# Shaping a minibinder for a CBS domain-containing protein

The target is a CBS domain-containing protein from Rhodobacterales.

Target sequence: MRDVHQIMQSDVTIITPDTTAQAVAALMQARNIGFVPVCENRRPVGVVTDRDIVLRLMCRTGLGADMSVGQIMSEPVITCRADDSISHGAGIMGDYQIRRLIVCDDDGQIVGILSLGDIARDVCEKTAGETLGEIVEFR

Starting binder sequence: GDSSSEEEEEEERRRRKRIFRKFFRQVLVMAIKAVSESDSEEARRKRRLIGMNLLEALDEEGENPGSPFKKVFKLLAENFGLDYEEEEEEFLSQ

Predicted complex (target, then binder):
């Protein structure tokens, strides 16, 4: 059974709470991502999504684009460990109704992001492998 | 039971969602910049309208493109002096 670290995205874009809403939106566009962990000293303190920016910056009154990410990010951070099983990670996603998890090491520092897409690709790969395994059984 | 036709349809759906989200973020950056340069009560009301249409577009995830973005572009043009006609045409042609 594969662990989270074997399928996760380890090239992670992170920002600090001081980052402005305009800056993180530009970063999202430049990197073609919609989910950005917010960290202090590589420790996750929140997450911000393109949807959060719409909801909290544009749909609410009294806020401007120079607001910091710390004012719009989602808390608490939902995480898993790099050596958790993929099914454990999927369970967390189901329990919290989220599509992405921040992955941390034993010291609580971010080492990756696990997405529902990562899990779906692994399931598809296992299905192909199970079909191939049936063929091998007949050899 | 081979379902390769369903896999092709699902992959096309994923491709379209990726294209939609890329365009959505482009529009979001432009909208944030436009709305941050005005602080009148009327501008705040229109900022909220732009946000509601962006949220609607996000909920549809490209299934019915055009209408929410069209309203966003109209609001941006009329109230903040911005023109996204070329960007809208590029997206709709995809």
């Amino acid at each position: 059974m594969r662990d989270v670290h074997q399928i996760m995205q380890s090239d992670v874009t992170i920002i600090t709470p001081d980052t402005t809403a305009q800056a993180v939106a530009a970063l999202m566009q430049a990197r073609n991502i919609g989910f950005v962990p917010v960290c202090e000293n590589r420790r996750p303190v929140g997450v911000v999504t393109d949807r959060d920016i719409v909801l909290r910056l544009m749909c609410r009154t009294g806020l401007g684009a120079d607001m910091s990410v710390g004012q719009i990010m989602s808390e608490p951070v939902i995480t898993c460990r790099a050596d958790d099983s993929i099914s454990h990670g999927a369970g967390i996603m189901g329990d919290y109704q989220i599509r992405r998890l921040i992955v941390c090491d034993d010291d609580g520092q971010i080492v990756g992001i696990l997405s529902l897409g990562d899990i779906a690709r692994d399931v598809c790969e296992k299905t192909a492998g199970e079909t191939l395994g049936e063929i091998v059984e007949f050899r | 039971g081979d379902s390769s036709s369903e896999e092709e349809e699902e992959e096309e759906r994923r491709r379209r969602k990726r294209i939609f989200r890329k365009f959505f973020r482009q529009v979001l950056v432009m909208a944030i910049k436009a709305v941050s340069e005005s602080d009148s009560e009327e501008a705040r009301r229109k900022r909220r309208l732009i946000g509601m249409n962006l949220l609607e577009a996000l909920d549809e995830e490209g299934e019915n493109p055009g209408s929410p973005f069209k309203k966003v572009f109209k609001l941006l043009a009329e109230n903040f002096g911005l023109d996204y006609e070329e960007e809208e045409e590029e997206f709709l042609s995809q």

All structures and effects on binding described here are computed rather than measured, and reflect how a predictive model judges the interface.

## Along the binder's first helix

Problem: The starting design is the first reference, the best design so far against which a variant is compared. Its S36 rests against target A65. What does the swap S36V do?

Solution: The variant ranks about level with the reference, so S36 stays. Valine also rests against target A65, and the extra nonpolar surface seems to add little in this setting.

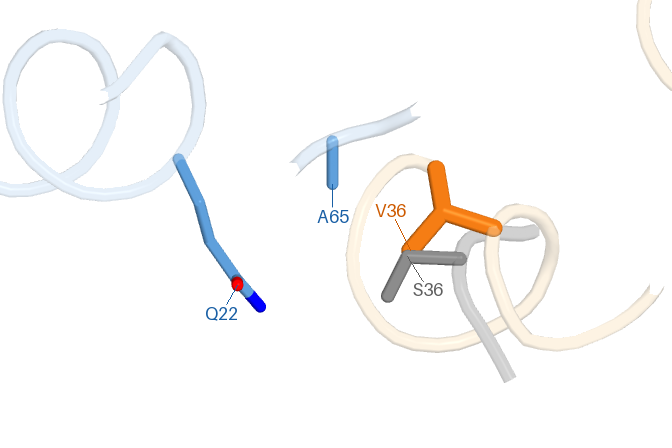
S36V beside target Q22 and A65, with the old side chain gray, the new one orange and target residues blue. Each close-up shows one of several predicted models, with close polar atoms joined by dashes; some don't hold up in repeat predictions, and the text doesn't count them.

Problem: Binder R25 lies against target M28, Q29 and I33, hydrogen-bonds to N32 and the I33 backbone, and forms a salt bridge with D50. Binder S36 meets target A65. How does R25W+S36I fare?

Solution: Predicted affinity is far lower, and the binder cannot be placed reliably on the target. Tryptophan lacks arginine's charge and most of its hydrogen-bond donors, making R25W the likelier cause, though S36I may contribute.

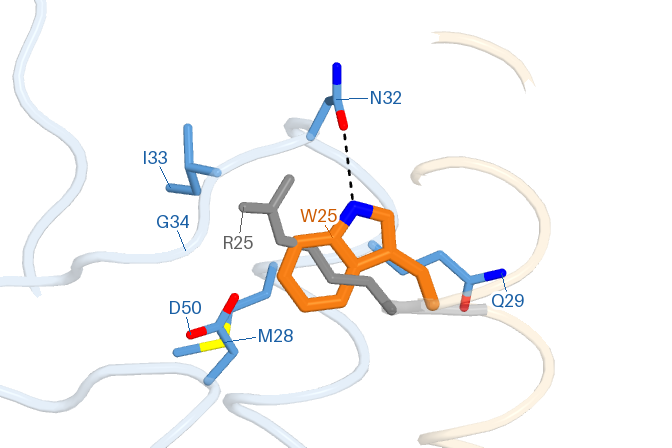
R25W among target M28, Q29, N32, I33, G34 and D50.

Problem: The ring of binder F24 sits against target D50 and V54. What follows from F24E?

Solution: This variant ranks far lower, with no dependable bound arrangement. Glutamate probably costs twice, removing nonpolar cover from target V54 and bringing a negative charge close to target D50.

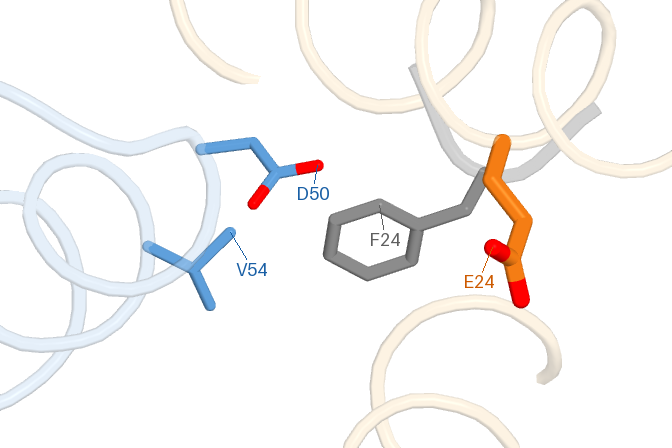
F24E next to target D50 and V54.

Problem: Binder K33 only grazes target Q22. Does K33R make a difference?

Solution: Predicted affinity is essentially unchanged, and the swap is not kept. Arginine keeps the positive charge and makes the same faint contact. Elsewhere, binder R21 loses its salt bridge to target D50 and binder F24 loses contact with target V54, which suggests that neither interaction is indispensable.

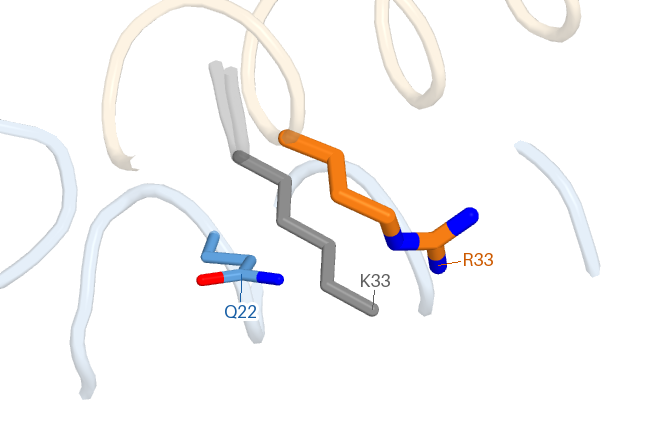
K33R near target Q22.

## Both helices and the target's D50 to C59 stretch

Problem: Binder L28 lies against target D50 and I53, while binder R47, on the second helix, leans on target M58. What is the effect of L28N+R47K?

Solution: The variant ranks lower. N28 only skims target D50, I53, V54 and M58, and K47 is similarly loose against target L57, M58 and L63. Binder R25 also parts from target M28. Polar asparagine probably suits this largely nonpolar patch less well than leucine, but the two swaps cannot be judged separately.

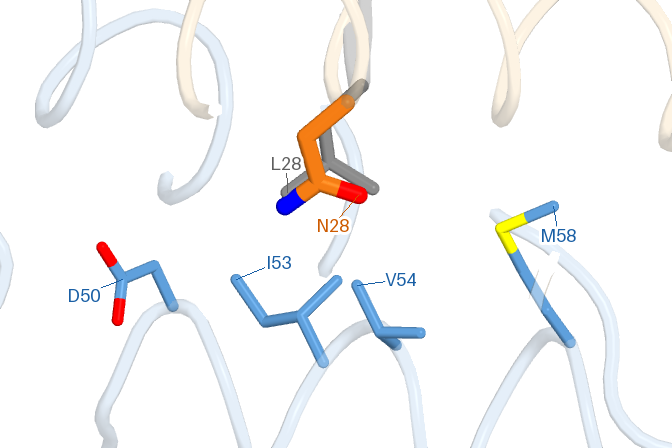
L28N with target D50, I53, V54 and M58.

Problem: Binder I32 nestles among target Q22, I53, L57 and A65, and binder D59 forms a salt bridge with target R51. Where does I32K+D59S rank?

Solution: It ranks far lower, and the prediction leaves the binder's placement uncertain. Lysine brings a charge into a mostly hydrophobic pocket, while serine cannot keep the salt bridge. Either change, or both, could explain the loss.

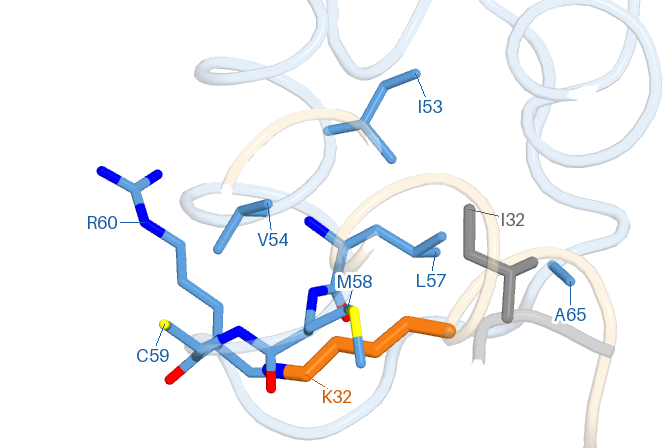
I32K laid onto the earlier design's pose, near target I53, V54, L57, M58 and A65.

Problem: Binder V35 brushes target M58, and binder L54 sits against target V54 and M58. What happens with V35Q+L54I?

Solution: Predicted affinity is much lower, and no reliable complex emerges. Glutamine adds a polar group near the target's methionine, and isoleucine branches closer to the backbone than leucine does. Both could disturb the fit around target M58, and their shares are unknown.

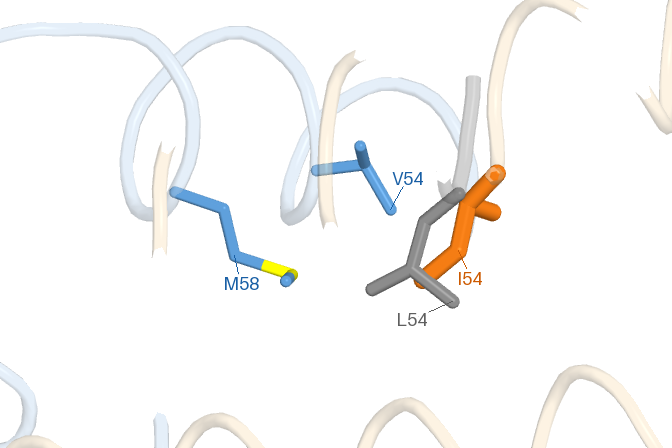
L54I against target V54 and M58.

Problem: Binder L58 lies alongside target R51. How does L58H compare?

Solution: The variant ranks higher and becomes the reference, carrying H58 forward. Histidine still lies along target R51, and its flat, polar ring may suit arginine's guanidinium group better than leucine does. Elsewhere, binder R47 gains a hydrogen bond to the backbone of target L63, while binder R21 loses its salt bridge to target D50, so the benefit may not be purely local.

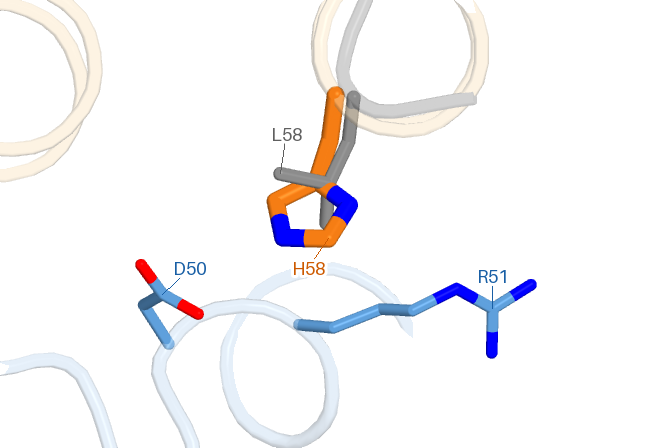
L58H beside target D50 and R51.

## Around target Q22 and A65

Problem: In the new reference, binder L28 contacts target A25, D50, I53 and V54, and binder I32 contacts target Q22 and L57. What does L28V+I32N do?

Solution: Predicted affinity is far lower. V28 now meets target Q22 and A25, and N32 hardly reaches target Q22 and A65. Binder I50 and L54 both lose target M58, and binder K22 loses target N32. A shorter side chain together with a polar one seems to underfill the nonpolar center and shift the binder, although neither swap is tested alone.

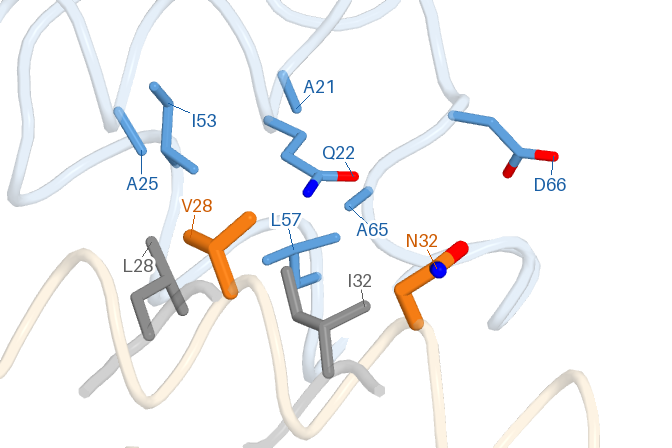
L28V+I32N, with the old binder laid onto the new pose, near target Q22, A25, I53, L57 and A65.

Problem: With H58 in place, binder S36 makes only glancing contact with target Q22 and A65. How does S36V fare here?

Solution: This time it ranks far lower. Valine settles against target A65, and the hydrogen bond from binder R47 to the target L63 backbone disappears. The starting design, which tolerates this swap, has no such bond to lose, but that alone does not establish a cause.

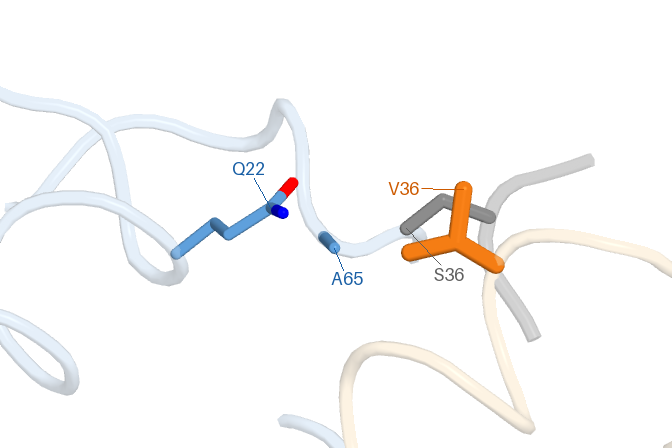
S36V with target Q22 and A65.

Problem: Binder I32 touches target Q22 and L57, and binder R48 rests on target C59. What comes of I32M+R48Q?

Solution: Predicted affinity is higher, and both swaps join H58 in the reference. M32 fits against target A21, Q22, A25 and I53, while Q48 keeps the contact with target C59 and adds a hydrogen bond to its backbone. Flexible methionine may follow the pocket's shape more closely, and glutamine's amide may secure the edge of the interface. The credit belongs to the pair.

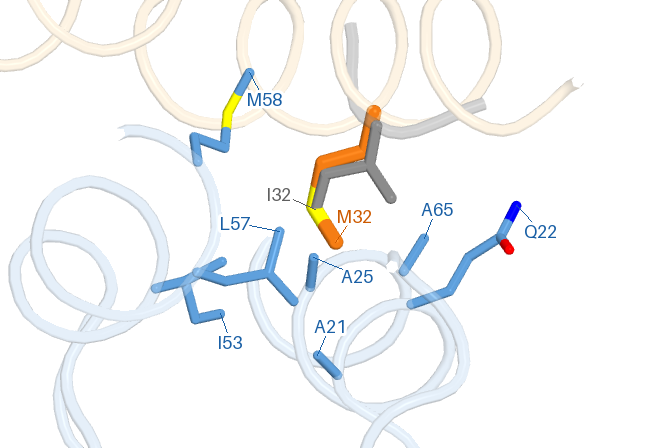
I32M among target A21, Q22, A25, I53 and L57.

Problem: In this reference, binder S36 just reaches target A65. What does S36V do alongside M32, Q48 and H58?

Solution: The variant ranks far lower, and serine stays. V36 makes fuller contact with target A65, and binder R25 gains contact with target M28. Binder R47 keeps its hydrogen bond here, so losing that bond cannot be the general reason for valine's cost. The contacts do not explain this result.

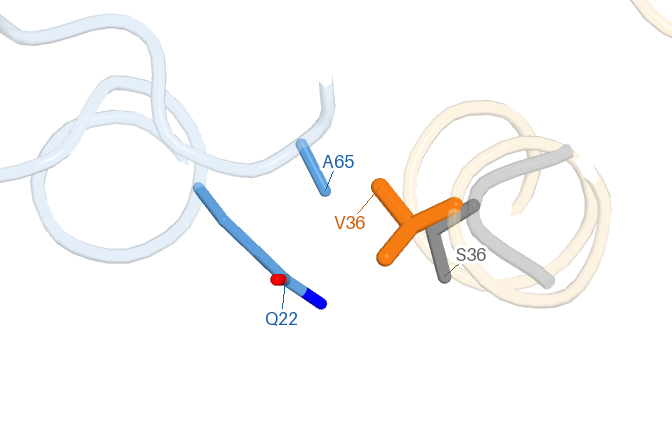
S36V in relation to target Q22 and A65.

## The patch around target I53 and its surroundings

Problem: Binder L28 rests against target D50 and I53. How does its isomer perform in L28I?

Solution: The ranking is about the same, and the reference keeps leucine. I28 meets target D50 and V54, and binder R25 gains close contact with D50. Meanwhile, binder M32 loses target I53 and binder L54 loses target M58. A nonpolar side chain of equal size appears to trade contacts with little net effect.

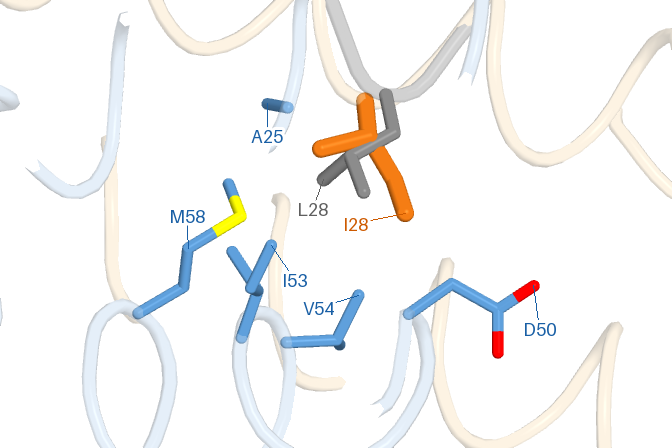
L28I among target A25, D50, I53, V54 and M58.

Problem: Starting again from binder L28 against target D50 and I53, what does L28Y bring?

Solution: Predicted affinity is far lower, and the binder finds no convincing position on the target. Tyrosine's large ring and polar hydroxyl are probably too much for a space that accepts leucine or isoleucine.

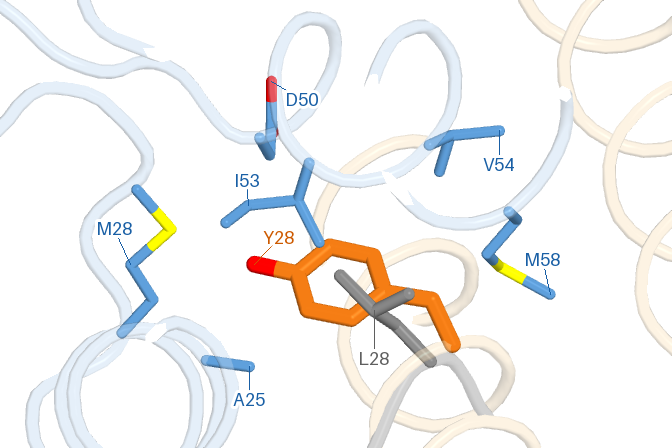
L28Y with target A25, M28, D50, I53, V54 and M58.

Problem: Binder R44 lies against G62 in a target loop, while binder L28 meets target D50 and I53. Where does L28I+R44Q rank?

Solution: The pair ranks far lower. I28 again meets target D50 and V54, and Q44 hydrogen-bonds to the target G62 backbone. Among other shifts, binder Q48 gains a backbone-to-backbone hydrogen bond with target M58, binder M32 trades target I53 for L57, and binder K22 loses target N32. Since L28I alone changes little, R44Q or its combination with I28 is implicated. Arginine's reach or charge may matter more than the added hydrogen bonds.

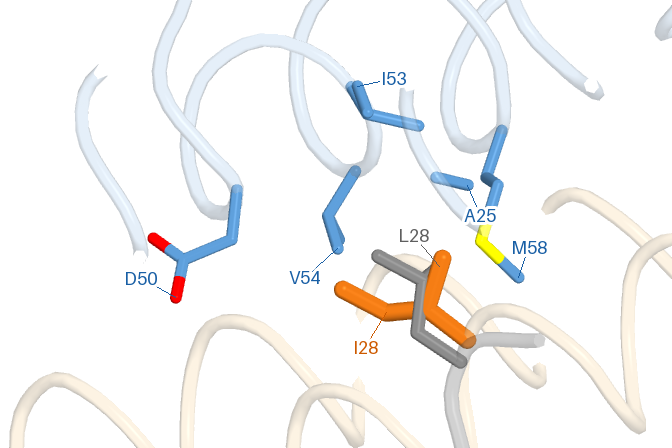
The L28I swap of L28I+R44Q, near target D50, I53 and V54.

Problem: Binder L49 has no consistent contact with the target, whereas binder L28 touches target D50 and I53. What is the result of L28I+L49E?

Solution: Predicted affinity is much lower. I28 meets target D50 and V54, and E49 makes no lasting contact. Binder L55 loses target V54, while binder R25 and R47 gain target M28 and G62, respectively. These small shifts do not readily explain the loss. With L28I tolerated alone, glutamate may act indirectly, perhaps by unsettling the binder's own fold.

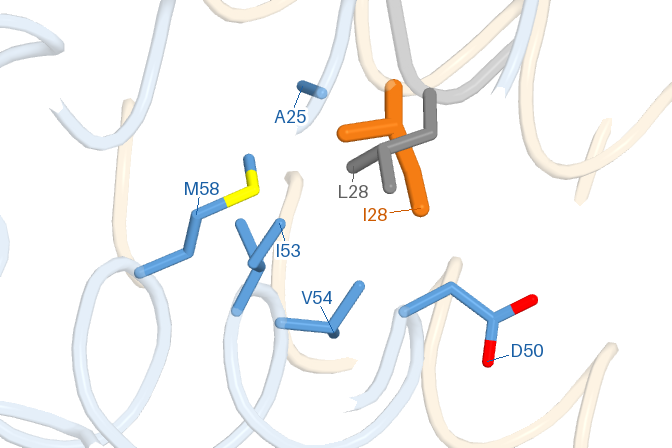
The L28I swap of L28I+L49E, near target D50, I53 and V54.

Problem: Binder A31 lightly brushes target M58. What happens with A31R?

Solution: The variant ranks far lower, and its bound arrangement is uncertain. A long, charged arginine probably cannot fit where alanine's methyl group approaches the target's methionine. The reference keeps A31.

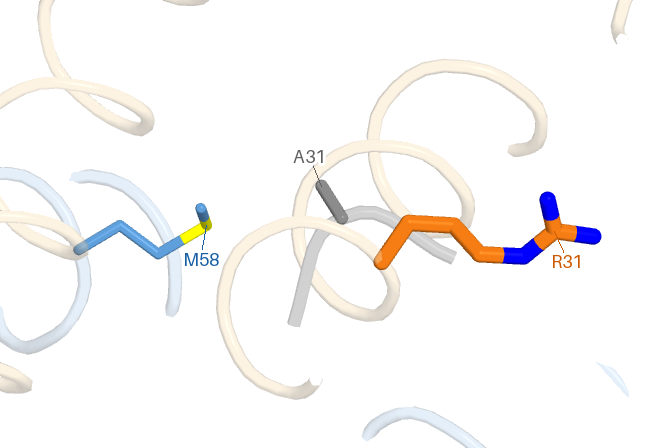
A31R laid onto the earlier design's pose, beside target M58.

## The whole interface

The best design overall is the starting binder with I32M+R48Q+L58H. It ranks higher than the start, and its interface is predicted with confidence.

Final binder sequence: GDSSSEEEEEEERRRRKRIFRKFFRQVLVMAMKAVSESDSEEARRKRQLIGMNLLEAHDEEGENPGSPFKKVFKLLAENFGLDYEEEEEEFLSQ

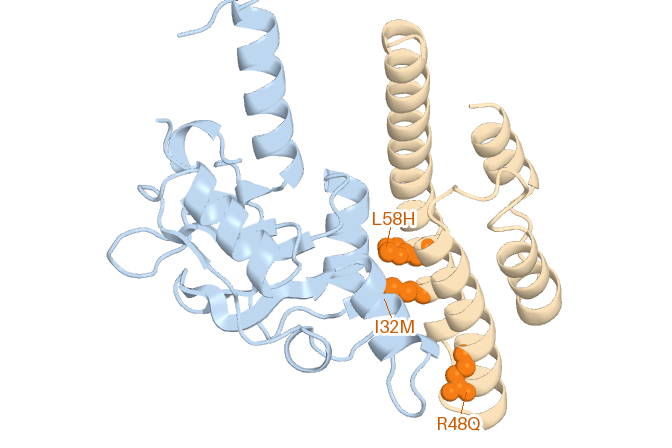
The final complex, with the target pale blue, the binder pale orange and the side chains from I32M+R48Q+L58H as orange spheres.

The predictions favor a closely fitted nonpolar center. On the binder's first helix, F24 covers target D50 and V54, position 28 takes leucine or, on its own, isoleucine, and V29 meets target A25 and Q29. Binder M32, favored together with Q48, reaches target A21, Q22, A25 and I53. On the second helix, binder I50 and L54 cover target M58, and binder L55 meets target R51, V54 and L55.

Around that center, the favored design uses polar and charged side chains. Binder R25 pairs with target D50 and hydrogen-bonds to target N32 and I33, while binder H58 and D59 engage target R51. Binder R44 lies against target G62, and binder R47 and Q48 hydrogen-bond to the backbone of target L63 and C59, respectively. Of these, only H58 has its benefit shown by a single swap.

The predictions disfavor glutamate at binder position 24, tyrosine at 28, arginine at 31 and, once H58 is present, valine at 36. Paired swaps also argue, less directly, against polar residues at 28 or 32 and against replacing R25, R44 or L49. Overall, they favor side chains matched to the local space and charge, since an added contact or hydrogen bond does not by itself ensure higher predicted affinity.